# Reading a nanobody interface on ribosomal protein uS10

Target, small ribosomal subunit protein uS10: MSDNQRIRIRLKAFDHRLIDRSTREIVETARRTGAIIRGPILLPTKIERYTVLISPNIDKDARDQYEIRTHKRLVDISEPTDKTVDALMKLDLAAGVDVQIELLNKKSGA
Starting nanobody, the first reference: DVQLQESGGGLVQAGGSLRLSCAASGSVDDFDILGWWRQAPGKEREFVARILNNGNTALADSVKGRFTISIDSAENTLALQMNRLKPEDTAVYYCFALKGGKYWGQGTQVTVSS

Folding the sequences together gives this model.
């Protein structure tokens, strides 16, 4: 594996327990391949709020509010091995977790 | 969503050559991984070759020295040059891409007659 490769994994889910379980699975898989892991980092939760009228005639106190929470996690893998890339190509995670994998090149260092 | 379409499969005699192409709905230069997998009848799908966005390649041991993976930016395709084909190379060949998520093509049949 090239020394200039880094892997960034972004997870999103509505269920915080599911995202945390999936995040642990990714970290354990990468660690078994000998890669160095940074994170997981809990990114800010996206909150969307909606107001629904619950009465045909508007009363200022006759409203419901709903919210949808999107939990987000970030895992960075430094020094990935060829086994790390292979494991991520084969990785399947639970439905309800959105996983985005990005292969990043490090800047050259002296 | 990414769409992948393979072409170039067919029937060839042992010792011959084929060149597979995979067209992508986006730019091939924007993928983090592009590659080829194959599946022979009654067998599990197996890795053939891949190229990373840093240019690093890997090939399965069974095809090293015979197959070459490349990106043709002018044609916007992923290519697999297959030389000195053997009957055991007979399989359906699938294009694979990673850009955030994973994407697969529909496959192209390669048949190598003895």
């Amino acid at each position: 594996m090239s020394d200039n490769q880094r892997i960034r994994i972004r997870l999103k889910a509505f269920d915080h327990r599911l995202i945390d379980r999936s995040t642990r699975e990714i970290v354990e898989t990468a660690r078994r391949t000998g890669a160095i892991i940074r994170g997981p980092i809990l990114l800010p939760t996206k909150i969307e709020r909606y107001t629904v009228l619950i009465s045909p005639n508007i009363d200022k106190d006759a409203r419901d509010q709903y919210e949808i929470r999107t939990h987000k996690r970030l895992v960075d893998i430094s020094e990935p091995t060829d086994k790390t890339v292979d494991a991520l190509m084969k990785l399947d995670l639970a439905a309800g977790v959105d996983v985005q994998i990005e292969l990043l090149n490090k800047k050259s260092g002296a | 969503d990414v769409q992948l379409q393979e072409s170039g499969g067919g029937l060839v005699q042992a010792g011959g050559s084929l060149r597979l192409s995979c067209a992508a709905s986006g730019s091939v230069d924007d993928f983090d991984i592009l590659g080829w997998w194959r599946q022979a009848p009654g067998k599990e799908r197996e890795f053939v070759a891949r190229i990373l966005n840093n240019g690093n390649t890997a090939l399965a041991d069974s095809v090293k020295g015979r197959f070459t993976i490349s990106i043709d930016s002018a044609e916007n395709t992923l290519a697999l040059q297959m030389n000195r084909l053997k009957p055991e190379d007979t399989a359906v060949y699938y294009c694979f891409a990673l850009k955030g998520g994973k994407y697969w093509g529909q496959g192209t049949q390669v048949t190598v007659s003895s």

Numbering runs sequentially along each chain shown. The structures are computed models, and so are the effects: each verdict comes from an interface score given by a structure prediction model, not from a laboratory assay.

The site on the target combines a helix and a strand. The helix offers acidic Asp82 and Asp86, greasy Val85, Leu88 and Met89, and basic Lys90. The strand runs through Ile101, Glu102 and Leu103, with Gln5 on another strand nearby. In the starting model, binder Asp32 and Ile33 (CDR1) meet Leu103, Arg50 (CDR2) forms a salt bridge with Asp82, and Leu98, Gly100 and Lys102 (CDR3) cover Ile101 and the end of the helix.

## The CDR2 tip, CDR1 and the CDR3 turn

What happens when the reference takes N54H in CDR2 together with G101S in CDR3?

The variant is far inferior by the score. In the reference, Asn54 hydrogen-bonds to target Gln5, while Gly101 only comes near Gln100. The variant has no reliably modelled placement, so its new contacts can't be read, and the pair doesn't show which mutation does the harm. The reference is unchanged.

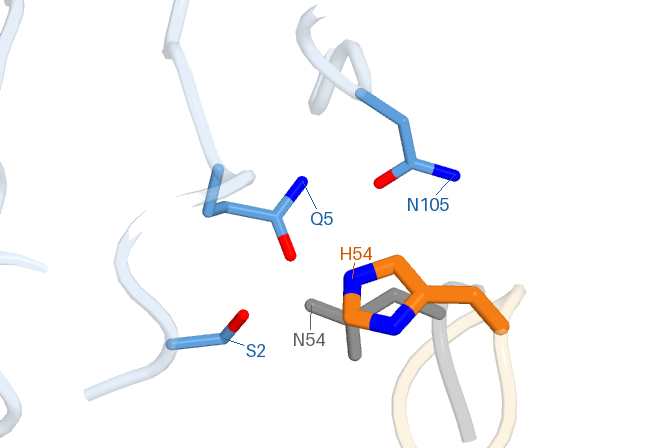
Close-up of N54H, laid onto the earlier design's pose, with the old side chain in gray, the new one in orange and target residues Ser2, Gln5 and Asn105 in blue. In every panel, a dashed line is a polar contact in that particular model; the text follows the consensus of the predictions, so the two can differ.

Can a threonine stand in for the CDR1 isoleucine, as I33T?

By the score this variant is far inferior, and the reference stays. Ile33 packs against target Met89 and Leu103; with Thr33 the model finds no dependable placement. A likely reason is that threonine is smaller and more polar, a poorer match for two greasy side chains. As a single mutation, this result belongs to position 33 alone.

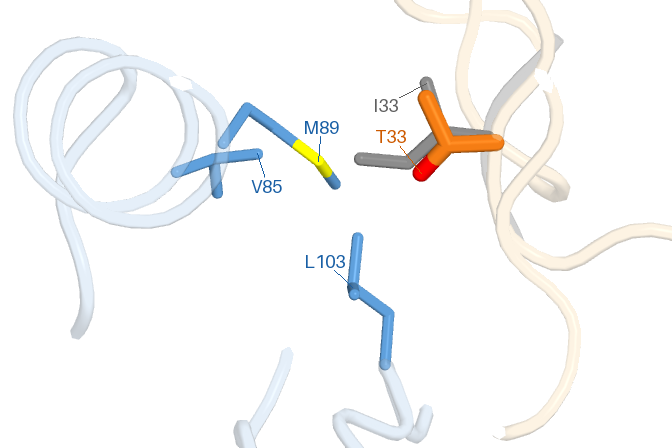
Close-up of I33T with target residues Val85, Met89 and Leu103.

What do D29E in CDR1 and G101N in CDR3 do together?

The modelled interaction gets stronger, and both mutations are carried into the new reference. Residue 29 has no steady target contact before or after. At 101, glycine has no side chain to offer, whereas Asn101 hydrogen-bonds to target Gln100, which may help. Binder Trp37 also gains packing on Met89, while Asp32 loses its packing on Glu102. The contacts point towards Asn101, but the two mutations are not separated.

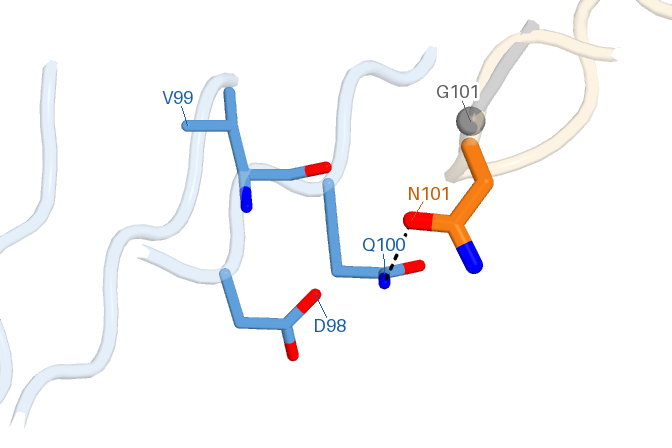
Close-up of G101N with target residues Asp98, Val99 and Gln100.

## The centre of CDR3

How does the reference respond to L98A and K102L, both in CDR3?

It becomes far inferior by the score, so neither mutation is kept. Leu98 packs on target Ile101. Lys102 hydrogen-bonds to the backbone of Leu88, Met89 and Leu91 and packs on Met89. The variant's placement is too uncertain to read. Alanine offers less greasy surface and leucine's side chain cannot hydrogen-bond, so either loss could plausibly contribute.

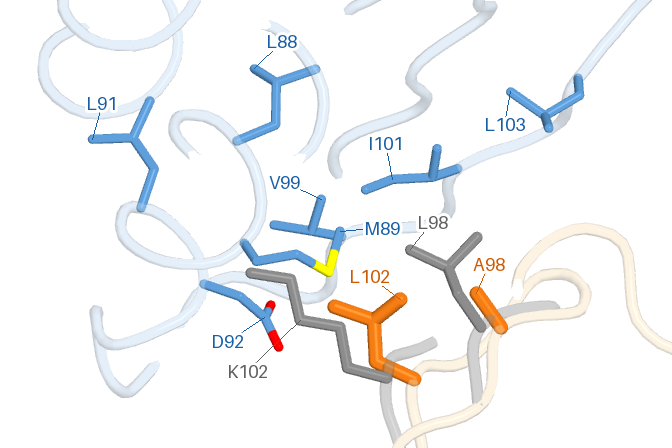
Close-up of K102L and L98A with target residues Leu88, Met89, Leu91, Asp92, Val99, Ile101 and Leu103.

What if both greasy positions stay greasy, with I33L in CDR1 and L98W in CDR3?

The modelled interaction gets much weaker, and the reference is retained. Yet Leu33 still packs on target Met89 and Leu103, and Trp98 keeps Ile101 while adding Leu88 and Met89. The listed loss is elsewhere: binder Asn53 no longer hydrogen-bonds to the backbone of Leu103. That alone hardly explains so large a drop, and the pair leaves the cause open.

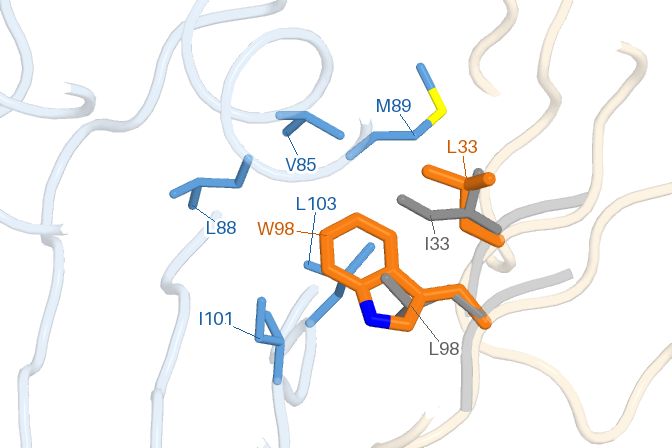
Close-up of L98W and I33L with target residues Val85, Leu88, Met89, Ile101 and Leu103.

Does the interface accept I33T in CDR1 alongside G100Y in CDR3?

No: the variant is far inferior by the score, and the reference holds. Gly100 makes a backbone-to-backbone hydrogen bond with target Ile101, beside the packing of Ile33. Neither contact can be traced in the variant, which lacks a trustworthy placement. I33T is already far inferior alone, so this result says little about Tyr100 itself.

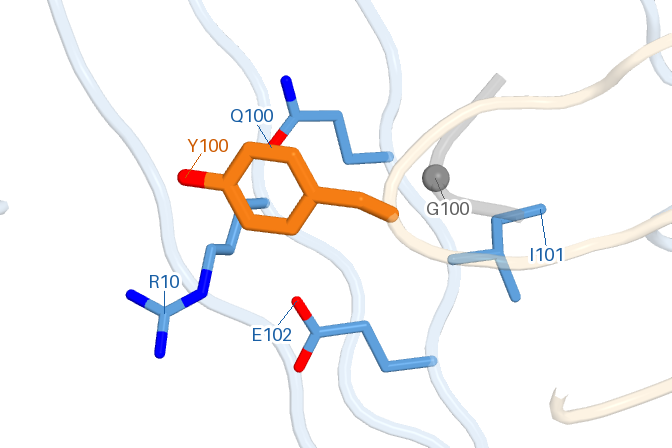
Close-up of G100Y with target residues Arg10, Gln100, Ile101 and Glu102.

## CDR2 beside the acidic helix

What follows from R50H and N56R, two mutations in CDR2?

This variant is superior by the score, and both mutations enter the reference. Arg50 had salt bridges with target Asp82 and Asp86 and packed on Met89. His50 instead packs on Asp82 and Val85 and hydrogen-bonds to Asp86. Asn56 merely came near Met1, while Arg56 forms salt bridges with Asp3 and Asp82. Around them, binder Trp37 and Phe47 gain packing on Asp86 and Ala58 on Asp82, though Phe47 leaves Met89. Perhaps the smaller histidine lets these neighbours settle closer, but the credit is shared.

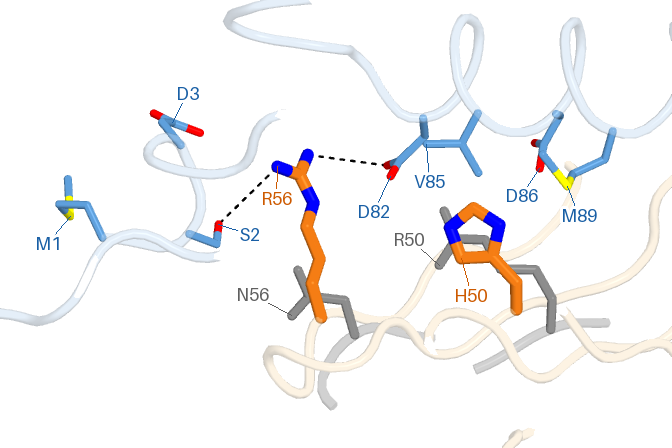
Close-up of R50H and N56R with target residues Met1, Ser2, Asp3, Asp82, Val85, Asp86 and Met89.

## The strand and its surroundings

Is lysine special at the end of CDR3, or will K102R do?

By the score the two are about level, so the reference keeps Lys102. Arg102 retains the hydrogen bonds to the backbone of target Leu88, Met89 and Leu91, still packs on Met89, and adds packing on Ile101. The likely reason is that both side chains are long, positively charged and able to hydrogen-bond.

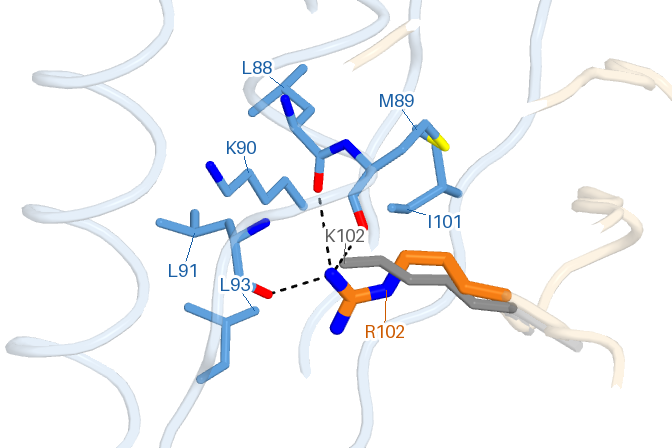
Close-up of K102R with target residues Leu88, Met89, Lys90, Leu91, Leu93 and Ile101.

What comes of D32V in CDR1 with N54D in CDR2?

The variant is far inferior by the score, and the reference stands. Asp32 hydrogen-bonds to the backbone of target Leu103 and packs on that residue; Asn54 now lies only loosely near Ser2, Gln5 and Asn105. The model gives the variant no settled placement. Valine's side chain cannot hydrogen-bond, a plausible source of trouble, but N54D may also matter.

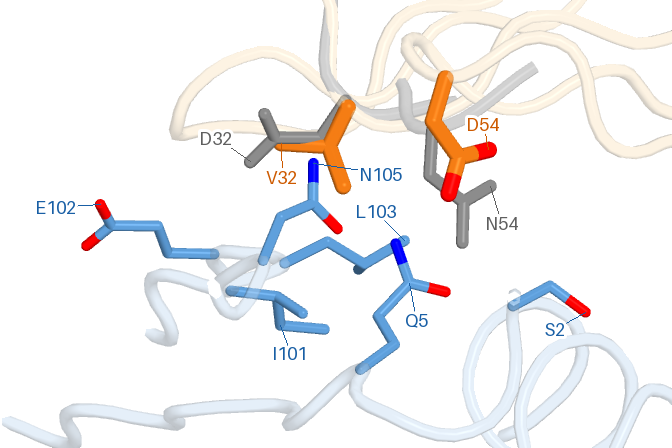
Close-up of D32V and N54D, laid onto the earlier design's pose, with target residues Ser2, Gln5, Ile101, Glu102, Leu103 and Asn105.

Can position 98 in CDR3 carry a charge, as L98R?

The modelled interaction gets much weaker, and Leu98 remains in the reference. There it packs on target Met89 and Ile101, two greasy residues. Arg98 leaves the model without a dependable placement, probably because a charged side chain is a poor partner for that greasy surface. Here a single mutation accounts for the whole effect.

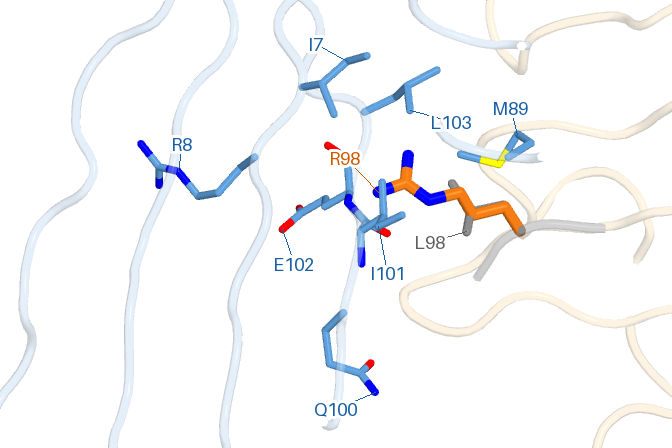
Close-up of L98R, laid onto the earlier design's pose, with target residues Ile7, Arg8, Met89, Gln100, Ile101, Glu102 and Leu103.

How much rests on the CDR2 arginine, tested by R56G?

Very little by the score: the variant is about level, and the reference retains Arg56. This is striking, because Gly56 has no steady target contact, so the salt bridges with target Asp3 and Asp82 are gone. Perhaps they add little because charged groups at an interface also give up favourable contact with water. The result hints that the earlier gain from R50H and N56R owes more to His50, without proving it.

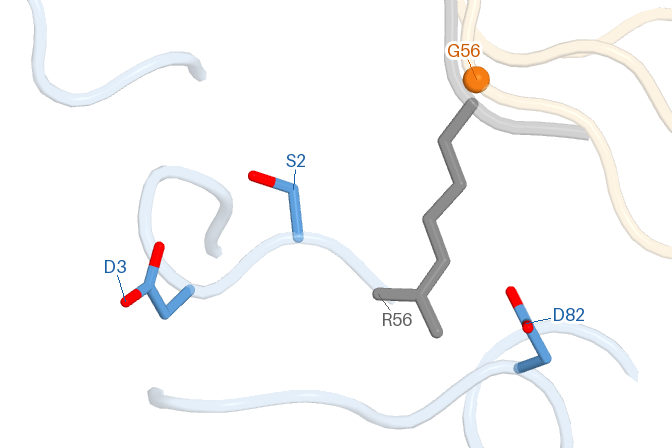
Close-up of R56G with target residues Ser2, Asp3 and Asp82.

## CDR3 and CDR2 on the greasy patch

What changes when an aromatic CDR3 residue becomes small and polar, as F96S?

The variant is superior by the score, and Ser96 joins the reference. Phe96 packed on target Met89, which Ser96 scarcely reaches. Other binder residues gain: Ile33 packs on Val85, Trp104 packs on Met89, and the backbone of Arg45 hydrogen-bonds to Lys90. A reasonable inference is that the smaller serine leaves room for the others. The mutation stands alone, so the modelled gain is its own.

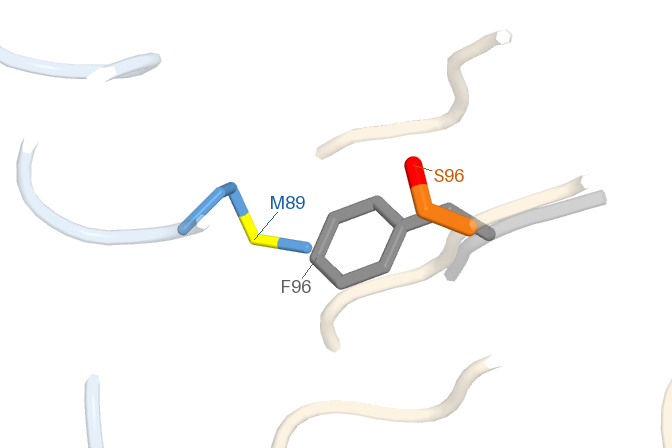
Close-up of F96S with target residue Met89.

Does a polar side chain suit the middle of CDR2, as L52Q?

By the score it is inferior, though not drastically, and Leu52 is kept. Gln52 still packs on target Leu103 and adds a hydrogen bond to Gln5. Nearby, Asn53 gains a hydrogen bond to Asn105 but loses the one to Gln5, and Lys102 gains packing on Ile101. Ile33 loses Met89, and His50 loses its hydrogen bond to Asp82. Leucine probably suits greasy Leu103 better than polar glutamine does.

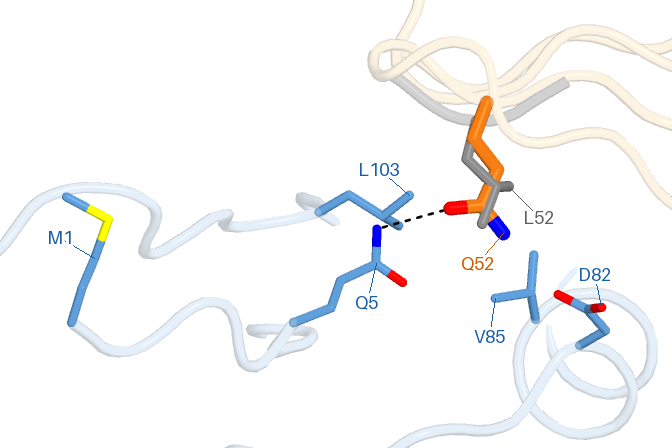
Close-up of L52Q with target residues Met1, Gln5, Asp82, Val85 and Leu103.

## CDR2 and CDR3 in combination

What if arginine takes both basic-friendly positions, through H50R in CDR2 and K102R in CDR3?

The modelled interaction gets much weaker, and neither mutation is adopted. Arg50 forms salt bridges with target Asp82 and Asp86 and packs on Met89, but His50's packing on Val85 is gone. Arg102 hydrogen-bonds to the backbone of Met89 only, no longer to that of Leu88 and Leu91. Trp37 gains Met89, while Ala58 loses Asp82 and Trp104 loses Met89. K102R was level in an earlier reference, which casts suspicion on Arg50, but the pair cannot settle it.

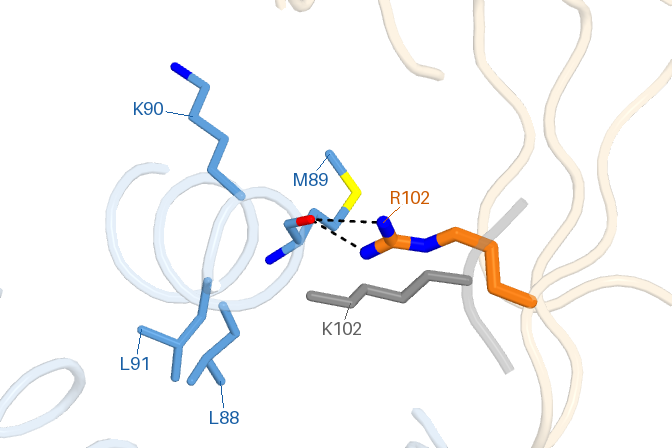
Close-up of K102R with target residues Leu88, Met89, Lys90 and Leu91.

Can CDR3 take larger relatives of its own residues, L98F and N101Q?

The variant is far inferior by the score, so the reference keeps both originals. Leu98 packs on target Met89 and Ile101, and Asn101 hydrogen-bonds to Gln100. With the replacements, the model yields no reliable placement. Both new side chains are larger, which may crowd the site, but which one matters more is unknown.

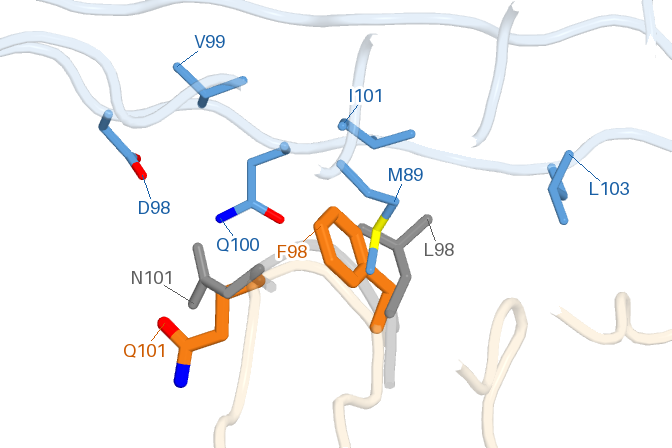
Close-up of L98F and N101Q with target residues Met89, Asp98, Val99, Gln100, Ile101 and Leu103.

What does K99R do, one step along CDR3?

Almost nothing: it is about level by the score, and the reference is unchanged. Neither Lys99 nor Arg99 has a steady target contact, and the positive charge is the same, so a small effect is unsurprising.

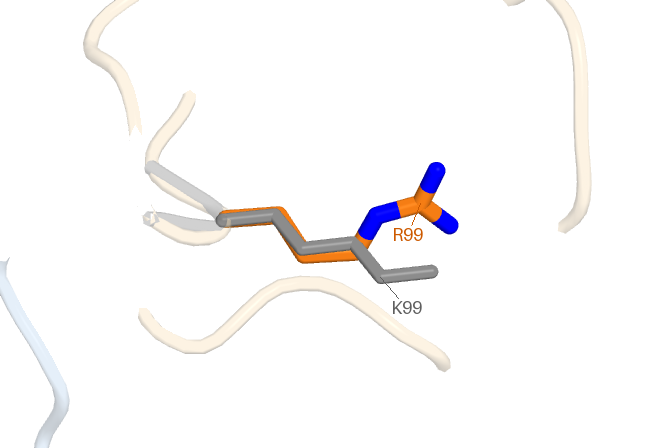
Close-up of K99R, with no target residue close enough to be drawn.

## CDR1, CDR2 and the CDR3 loop

How does the reference fare with D32E in CDR1 and S96F in CDR3?

It turns far inferior by the score, and both mutations are dropped. Glu32 keeps the hydrogen bond to the backbone of target Leu103 but now packs on Glu102, where like charges should be unfavourable. Phe96 regains packing on Met89, while Trp104 loses it, Ile33 loses Val85 and His50 loses its hydrogen bond to Asp82. Phe96 reverses a modelled gain, but the share due to each mutation is not resolved.

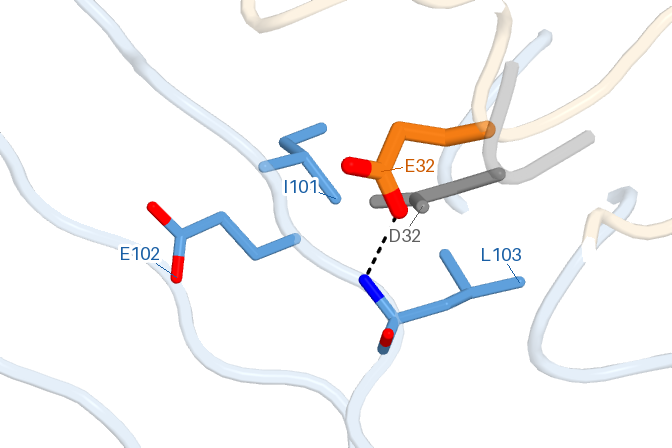
Close-up of D32E with target residues Ile101, Glu102 and Leu103.

Do extra charge pairs help, through H50R in CDR2 and N101R in CDR3?

The variant is far inferior by the score, and His50 and Asn101 stay. Arg50 forms salt bridges with target Asp82 and Asp86, and Arg101 forms one with Asp98. In exchange, Trp37 loses Asp86, the backbone of Arg45 loses its hydrogen bond to Lys90, and Asn53 loses its bond to the backbone of Leu103. The larger arginines may disturb their neighbours, though their effects are not separated.

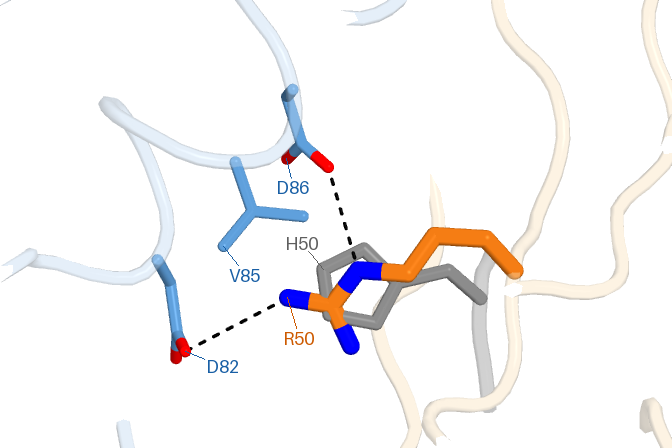
Close-up of H50R with target residues Asp82, Val85 and Asp86.

What about S96E and G100P, both in CDR3?

The modelled interaction gets much weaker, and the reference stays as it is. Ser96 sits near target Met89 without firm contact, and Gly100 makes its backbone-to-backbone hydrogen bond with Ile101. No trustworthy placement emerges for the variant. Glutamate brings charge towards a greasy residue and proline is bulkier than glycine, so either could be at fault.

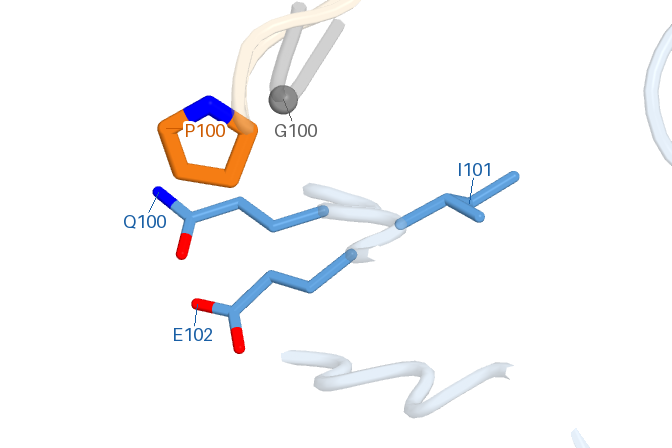
Close-up of G100P with target residues Gln100, Ile101 and Glu102.

## The whole interface

The overall best design carries D29E, R50H, N56R, F96S and G101N, and is far superior to the starting nanobody by the score.

Best design: DVQLQESGGGLVQAGGSLRLSCAASGSVEDFDILGWWRQAPGKEREFVAHILNNGRTALADSVKGRFTISIDSAENTLALQMNRLKPEDTAVYYCSALKGNKYWGQGTQVTVSS

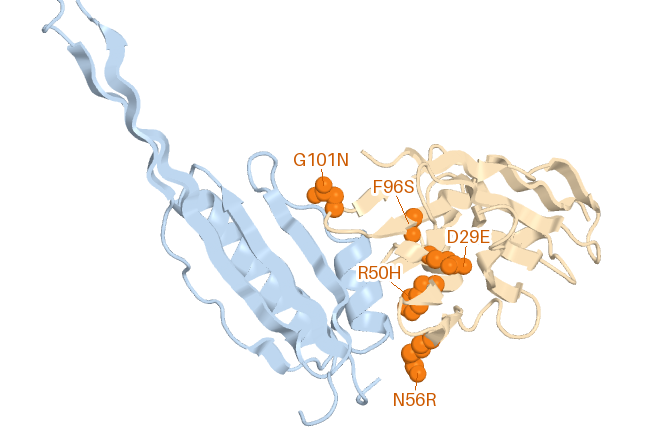
The whole final complex, with the target in pale blue, the binder in pale orange and the side chains that differ from the start as orange spheres.

What, then, does this target want from a binder? The predictions favor a greasy centre framed by a few well-placed polar contacts. At position 33, isoleucine suits Val85, Met89 and Leu103, and threonine alone is costly. At 98, leucine suits Met89 and Ile101: arginine alone is far inferior, and alanine, tryptophan and phenylalanine fail in pairs. Leucine at 52 is moderately preferred to glutamine.

Around that centre, a long basic side chain at 102 reaches the backbone at the end of the helix; lysine and arginine are level when swapped alone. Asp32 is the favored partner for the backbone of Leu103, and Gly100 for that of Ile101, although their replacements were tried only in pairs. Asn101 is favored beside Gln100, and His50 beside the acidic helix, with the same doubt. Serine at 96 is better than phenylalanine, apparently because its neighbours then pack more fully.

Positions 56 and 99 are forgiving in the swaps tried. What the predictions advise against is charge or lost bulk in the greasy centre, and adding salt bridges at the expense of neighbouring contacts: new charge pairs did not rescue any variant that lost them.